# Design review: a minibinder against an Actinomycetes repeat protein (TIGR03847 family)

Target sequence: MTVVEFDPPERFILGTVGPAGQRTFFLQASDATRRVQVSLEKLHAQVLAERIGELLDQVAGLETTVAAAAEAADNAPLDTPIAEDFRVQALALSWDGERHVVLIEAHDHDPDEIDEGEATPELNSLRVSLGPAPARAFARRCETVVRAGRPACPFCGGAIDADGHICPRANGYKR

Starting binder: PKPGEIVKIPGYLFLLRLKRDKDGRRYLDIYYPRFHIYKKDGKVVKIEILEEETEIRYIDENDDN

Structure prediction before any mutation:
């Protein structure tokens, strides 16, 4: 098993590759010497961001972390070159009360299924520790990236594909 | 973990797992426990898991980003 840990990273962001409607989502974690990049489902990022907000509201307070997150915002694009180190199967979220940090984990396996068996050398994990303000900023970046998908049709509000869109108000053209 | 059991700092508070059903459709299996955090002097002293919950969300193949 290979585990790479950033505690804390210099950058930890969600971004995408590809045109709207065909985007691949990546998490990048990096510091001065290392970069780990993992691909994931849009829904992974969406639910992770929701749960980070819920956790921080309980452990760190809403108003404090929201105000501080603006100063920690990272709106720059993904670092290049973009390459997949592994594909995420599981994301985990926990809290370290002694260090006052959120712990985010990405695994290419189910971490609950390794108790009885020895983990194989091919398994990969990424671990990231963030203070509350950087964690809220990360979650807000995820919300922004998730929401920035296909543009909305001005007539029906539905998503517009790169190849077009079937608009119920105009005509049935799609693909 | 059992509902109502007092737990020292647990493993995962949330776990999001990508799975496939028998028809090959992809879904997210979301471990989503209800918990309460106890603080003393601003420090978290214990986390109590009140109820274990799971949620399933299917990945919409037409929502391709």
């Amino acid at each position: 098993m290979t585990v790479v840990e950033f505690d804390p990273p210099e950058r930890f962001i969600l971004g995408t590759v590809g045109p709207a409607g065909q985007r691949t989502f990546f998490l990048q974690a990096s510091d001065a010497t290392r970069r780990v990049q993992v691909s994931l489902e849009k829904l992974h990022a969406q639910v992770l961001a929701e749960r980070i907000g819920e956790l921080l509201d309980q452990v760190a307070g809403l108003e404090t972390t929201v105000a501080a997150a603006a100063e920690a915002a990272d709106n720059a694009p993904l670092d290049t070159p973009i390459a997949e180190d592994f594909r995420v199967q599981a994301l985990a979220l926990s809290w370290d009360g002694e260090r006052h940090v959120v712990l985010i984990e990405a695994h290419d396996h189910d971490p609950d299924e390794i108790d009885e068996g020895e983990a194989t050398p091919e398994l990969n994990s990424l671990r990231v520790s963030l203070g509350p303000a950087p964690a809220r900023a990360f979650a807000r970046r995820c919300e922004t990236v998730v929401r920035a998908g296909r543009p909305a049709c001005p007539f029906c509000g539905g998503a517009i594909d790169a190849d077009g869109h079937i608009c119920p108000r105009a005509n049935g053209y799609k693909r | 973990p059992k509902p109502g059991e007092i737990v020292k700092i647990p493993g995962y508070l949330f776990l999001l797992r990508l799975k496939r059903d028998k028809d090959g459709r992809r879904y997210l299996d979301i471990y989503y426990p209800r918990f309460h955090i106890y603080k003393k002097d601003g420090k978290v002293v214990k986390i109590e898991i009140l109820e274990e919950e799971t949620e399933i969300r299917y990945i919409d193949e037409n929502d391709d980003n």

All structures and binding effects described here are computed predictions, not measurements.

## L18->F

For the L18->F variant, the predicted verdict is an impaired binder. Binder L18, on strand 2, rests against target E41, H44 and Q89 and pairs its backbone with Q89. Phenylalanine keeps only the Q89 contacts, and binder I59 also leaves target E41. The ring probably fits this polar patch poorly. The starting design remains the parent.

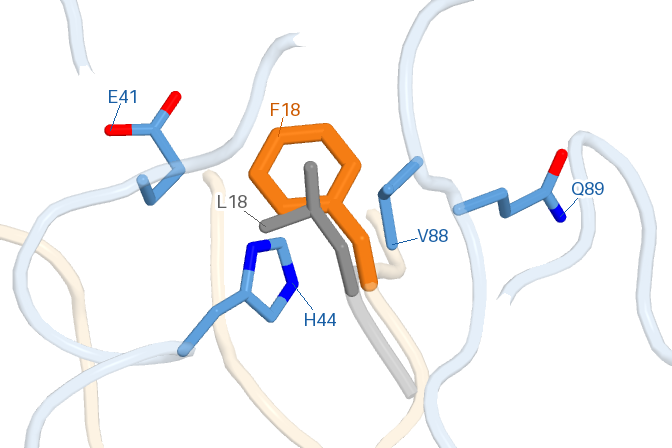
L18->F near target E41, H44 and Q89, with the old side chain in gray, the new one in orange and target residues in blue. Only one of the repeated predictions is pictured each time, with dashes for its possible hydrogen bonds; only those that persist from model to model count as bonds in the text.

## L18->Q

Under L18->Q, predicted affinity moves upward. Glutamine keeps the contacts with target Q89 and hydrogen-bonds to target H44, while binder D64 gains a backbone bond to target Q22. A flexible amide seems to suit these polar neighbors better than leucine or phenylalanine. This variant becomes the parent.

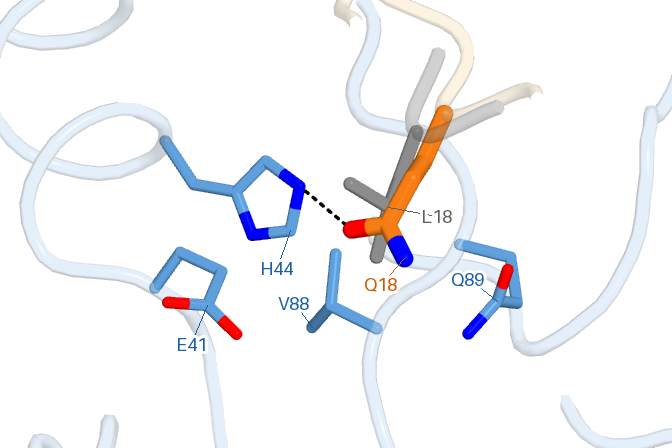
L18->Q beside target E41, H44 and Q89.

## F14->Y

With F14->Y in place, the target is predicted to be engaged less well than by the parent. Binder F14, on strand 2, nestles among target V47, L48, R51, L91, A92 and L93. Tyrosine retains only R51 and L93, which suggests that its hydroxyl is hard to accommodate in this largely nonpolar site. The swap is dropped.

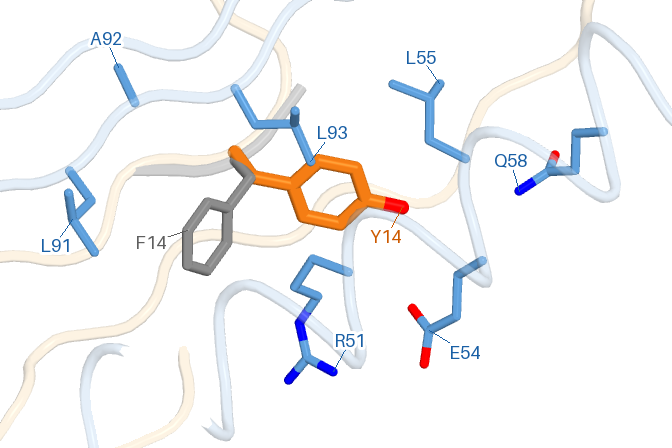
F14->Y with target R51, E54, L91, A92 and L93.

## L28->P

L28->P is predicted to be strongly affinity-reducing. Binder L28, on strand 3, lies against target L43 and H44, whereas the proline variant cannot be placed reliably on the target. Proline lacks a backbone NH and restricts the chain, so it may distort the strand as well as remove the leucine contacts. The parent keeps L28.

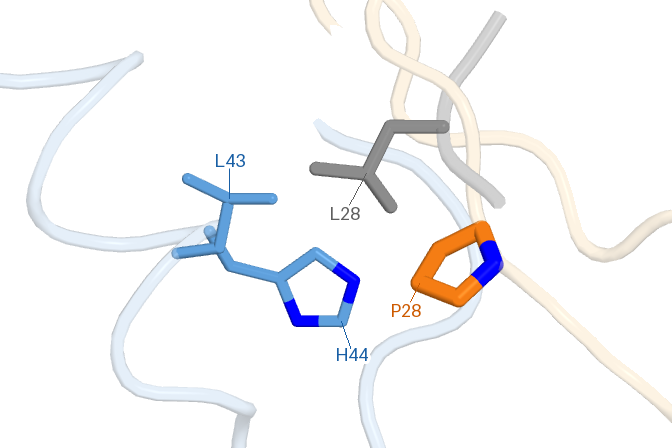
L28->P laid onto the parent's pose, with target L43 and H44.

## K39->Q

If K39->Q is made, binding is expected to be better. Binder K39, on strand 3, only grazes target Q58 and V59, and glutamine has no lasting contact, so local interactions do not explain the gain.

Elsewhere, binder Y12 moves from target A92 to L55, V59 and W95, while binder L13 loses its backbone bond to target L93 and binder F14 leaves target V47. The new hydrophobic seat for Y12 may outweigh those losses. The swap joins Q18 in the parent.

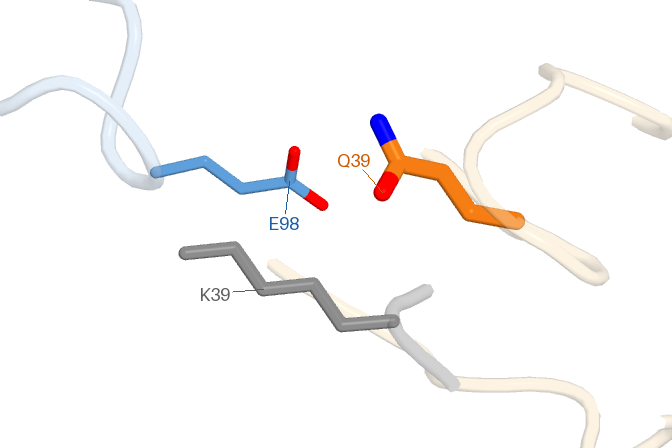
K39->Q with target E98, the old binder laid onto the new pose.

## Q18->L

For the Q18->L variant, modelled affinity declines sharply. In this parent, binder Q18 leans on target H44. Leucine touches target E41, H44 and Q89 and keeps the backbone pairing, but binder Y12 loses target L55, V59 and W95. The extra local packing apparently cannot make up for a less polar side chain and a displaced Y12. Q18 stays.

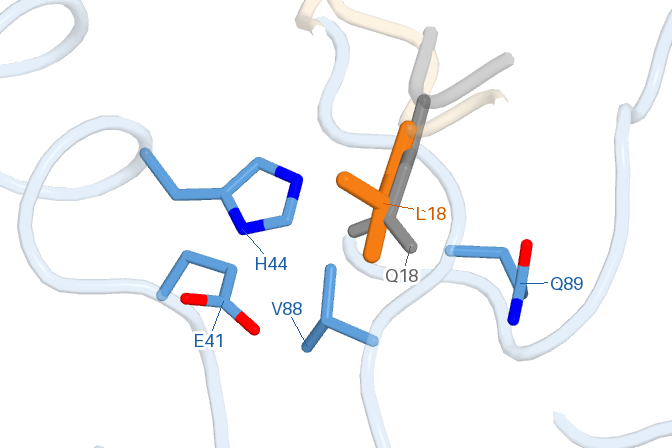
Q18->L beside target E41, H44 and Q89.

## N65->Q

The computed verdict on N65->Q is an equivalent binder. N65 ends the binder's tail, hydrogen-bonding to target R23 and lying against R23 and F25. Glutamine keeps most of this, trading a side-chain bond to target R23 for a backbone bond to target G21. The exchange appears even, and the parent is unchanged.

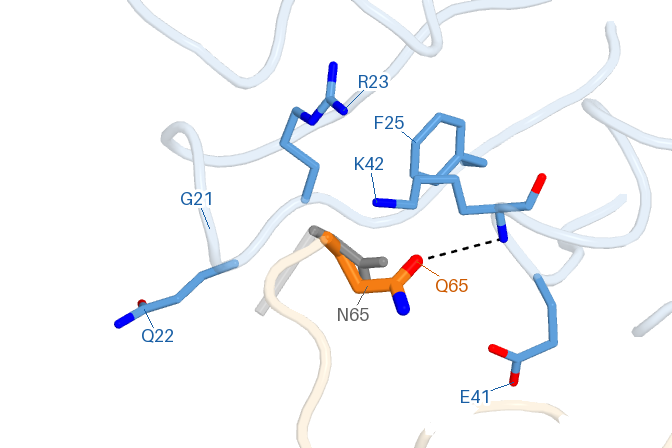
N65->Q among target G21, Q22, R23 and F25.

## L28->K

Under L28->K, predicted affinity moves far downward. Binder position 28 gives up target L43 and H44 for a salt bridge with target E41. The pose shifts, and binder Y12 leaves its hydrophobic patch. Together with the proline result, this suggests that leucine's packing helps position the binder in a way the charge pair cannot. L28 is retained.

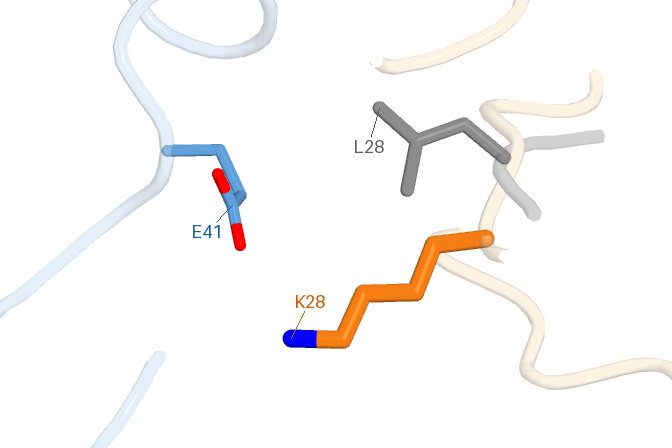
L28->K with target E41, the old binder laid onto the new pose.

## E55->Q

With E55->Q in place, the target is expected to be engaged about as well as by the parent. On binder strand 4, the salt bridge from E55 to target R51 becomes a hydrogen bond. A neutral polar partner seems sufficient, but the swap is not carried forward.

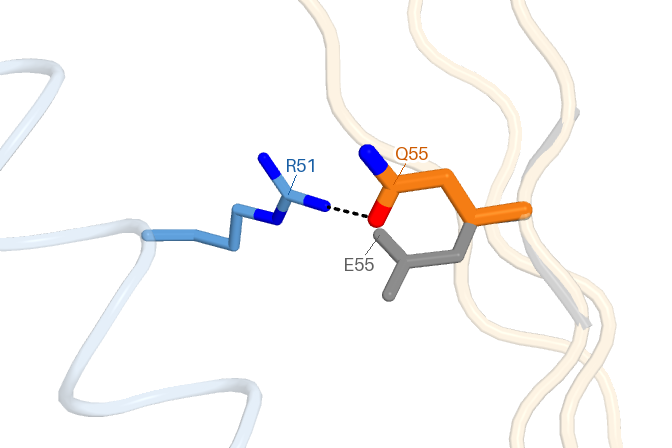
E55->Q next to target R51.

## R17->K

R17->K is modelled as strongly affinity-reducing. Binder R17, on strand 2, forms salt bridges with target D110 and D112, and so does lysine. Binder Y12 loses target W95, but other contacts are gained, leaving the size of the drop unexplained. Arginine's broad guanidinium group may span the acidic pair better than a compact amine. The parent keeps R17.

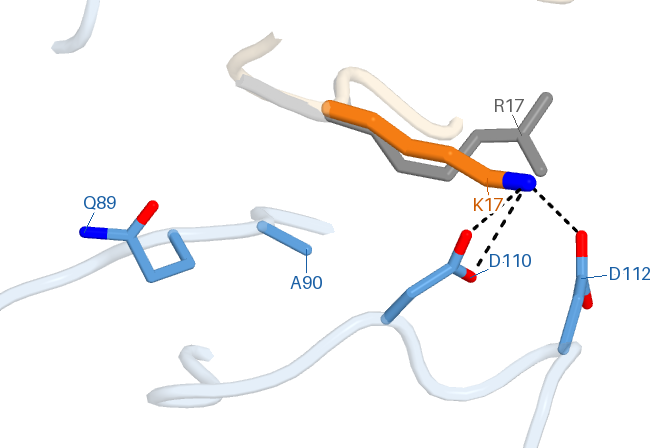
R17->K with target Q89, A90, D110 and D112.

## F14->K

If F14->K is made, predicted binding is comparable. In this parent, binder F14 contacts only target R51 and L93. Lysine still lies along R51 and keeps the backbone bond to L93, while binder Y12 picks up target L93 and S94 and releases V59. That adjustment may compensate for the missing ring. The swap is not adopted.

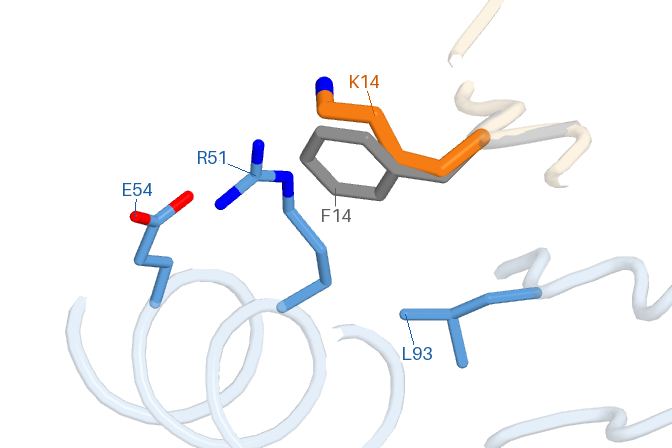
F14->K near target R51, E54 and L93.

## Y32->F

For the Y32->F variant, computed affinity declines. Binder Y32, on strand 3, lightly brushes target Q58. Without the hydroxyl, the ring settles against target R51, and binder Y12 loses target W95. The hydroxyl may help maintain the arrangement, though the contacts give no firm cause. Y32 stays.

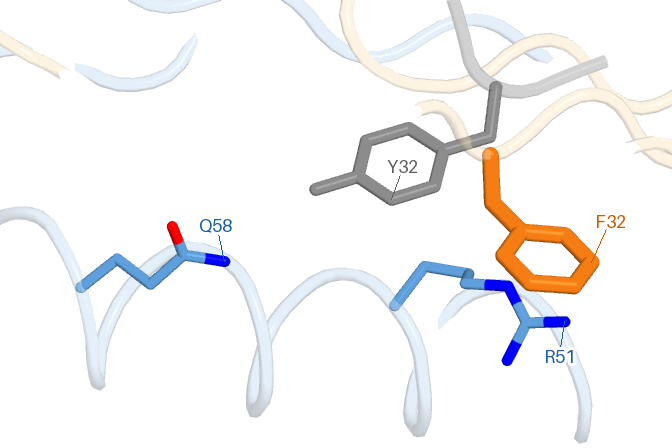
Y32->F with target R51 and Q58.

## F14->Y with Q39 present

On the current parent, the predicted verdict for F14->Y is an improved binder. Tyrosine preserves the contacts with target R51 and L93 and adds a hydrogen bond to target E54. Binder L16 also gains contact with target L48 and a bond from its backbone to target H44.

The same swap is unfavorable in the earlier parent, which differs only in having K39. There, F14 has broad nonpolar contacts to lose. Here they are already absent, so the hydroxyl plausibly finds a partner at little cost. Y14 joins the parent.

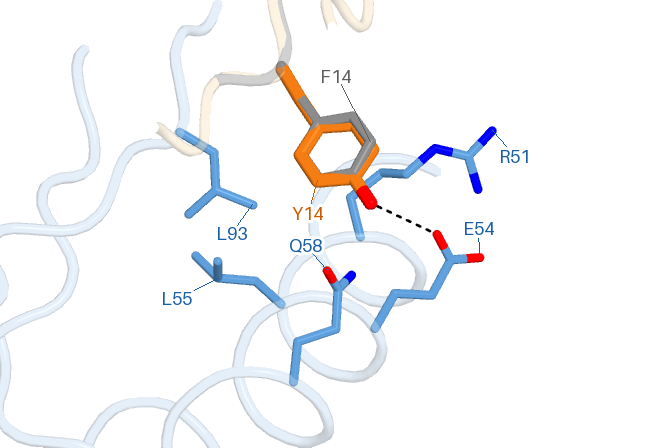
F14->Y among target R51, E54, L55, Q58 and L93.

## V45->I

Under V45->I, predicted affinity is essentially unmoved. Neither residue at this site on binder strand 4 holds a contact with the target, so the added carbon probably has little to act on. V45 is retained.

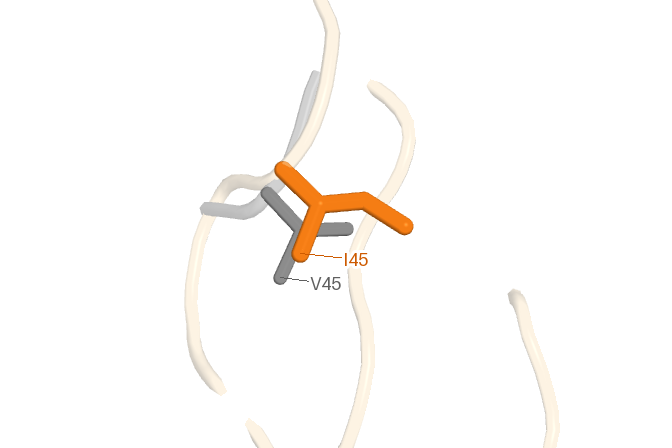
V45->I, with no target residue close enough to draw.

## H36->F

With H36->F in place, modelled engagement of the target about matches the parent's. This position on binder strand 3 makes no persistent target contact with either ring, consistent with a site outside the interface. H36 stays.

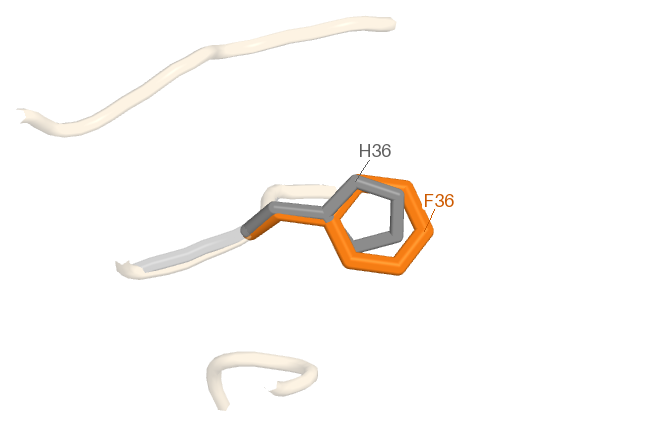
H36->F, with no target residue near enough to show.

## Y14->N

Y14->N is predicted to be roughly affinity-neutral. Binder N14 loses the hydrogen bond to target E54 and the packing against target L93, but hydrogen-bonds to target R51 and keeps the backbone pairing. As with lysine here, binder Y12 moves onto target L93 and S94, perhaps covering for the ring. The parent keeps Y14.

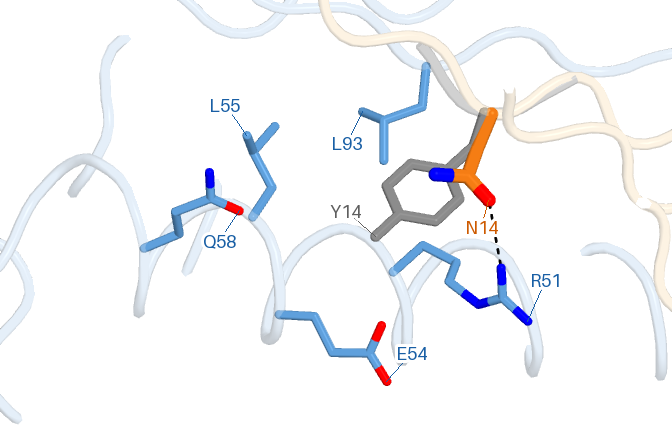
Y14->N near target R51, E54 and L93.

## L18->Q, K39->Q and F14->Y together

The best design carries these three swaps. It is predicted to bind far better than the start, and its interface is modelled with confidence.

Final binder: PKPGEIVKIPGYLYLLRQKRDKDGRRYLDIYYPRFHIYQKDGKVVKIEILEEETEIRYIDENDDN

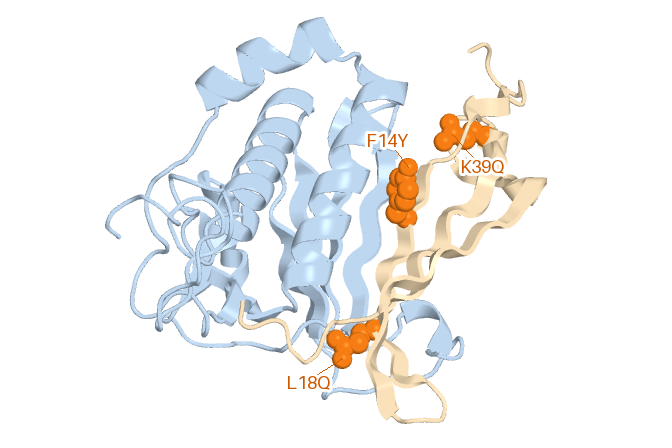
The final complex, with the target in pale blue, the binder in pale orange and the side chains changed by L18->Q, K39->Q and F14->Y as orange spheres.

The predictions favor a binder strand paired along the target's strand, with binder positions 14, 16 and 18 bonded through the backbone to target L93, L91 and Q89. They prefer arginine at 17, facing target D110 and D112, and glutamine at 18, although its hydrogen bond to target H44 does not persist. Position 14 is more tolerant: with Q39 present, tyrosine beats phenylalanine, asparagine about matches tyrosine, and lysine about matches phenylalanine.

Around that strand, the favored model seats binder Y12 on target L55, V59 and W95, binder L16 on target V47, L48 and L91, and binder L28 on target L43 and H44. Large hydrophobic side chains appear to suit these sites, though only 28 is varied. Binder R26, R57, D63 and D64 add salt bridges to target E41, E50, K42 and R150, respectively, whose value is untested. The swaps at binder 36, 45, 55 and 65 make little predicted difference.

On the binder, the predictions disfavor proline or lysine at 28, lysine at 17, leucine or phenylalanine at 18, and phenylalanine at 32. They favor glutamine over lysine at 39, a reminder that a peripheral swap can rearrange the interface and change which side chain is preferred elsewhere.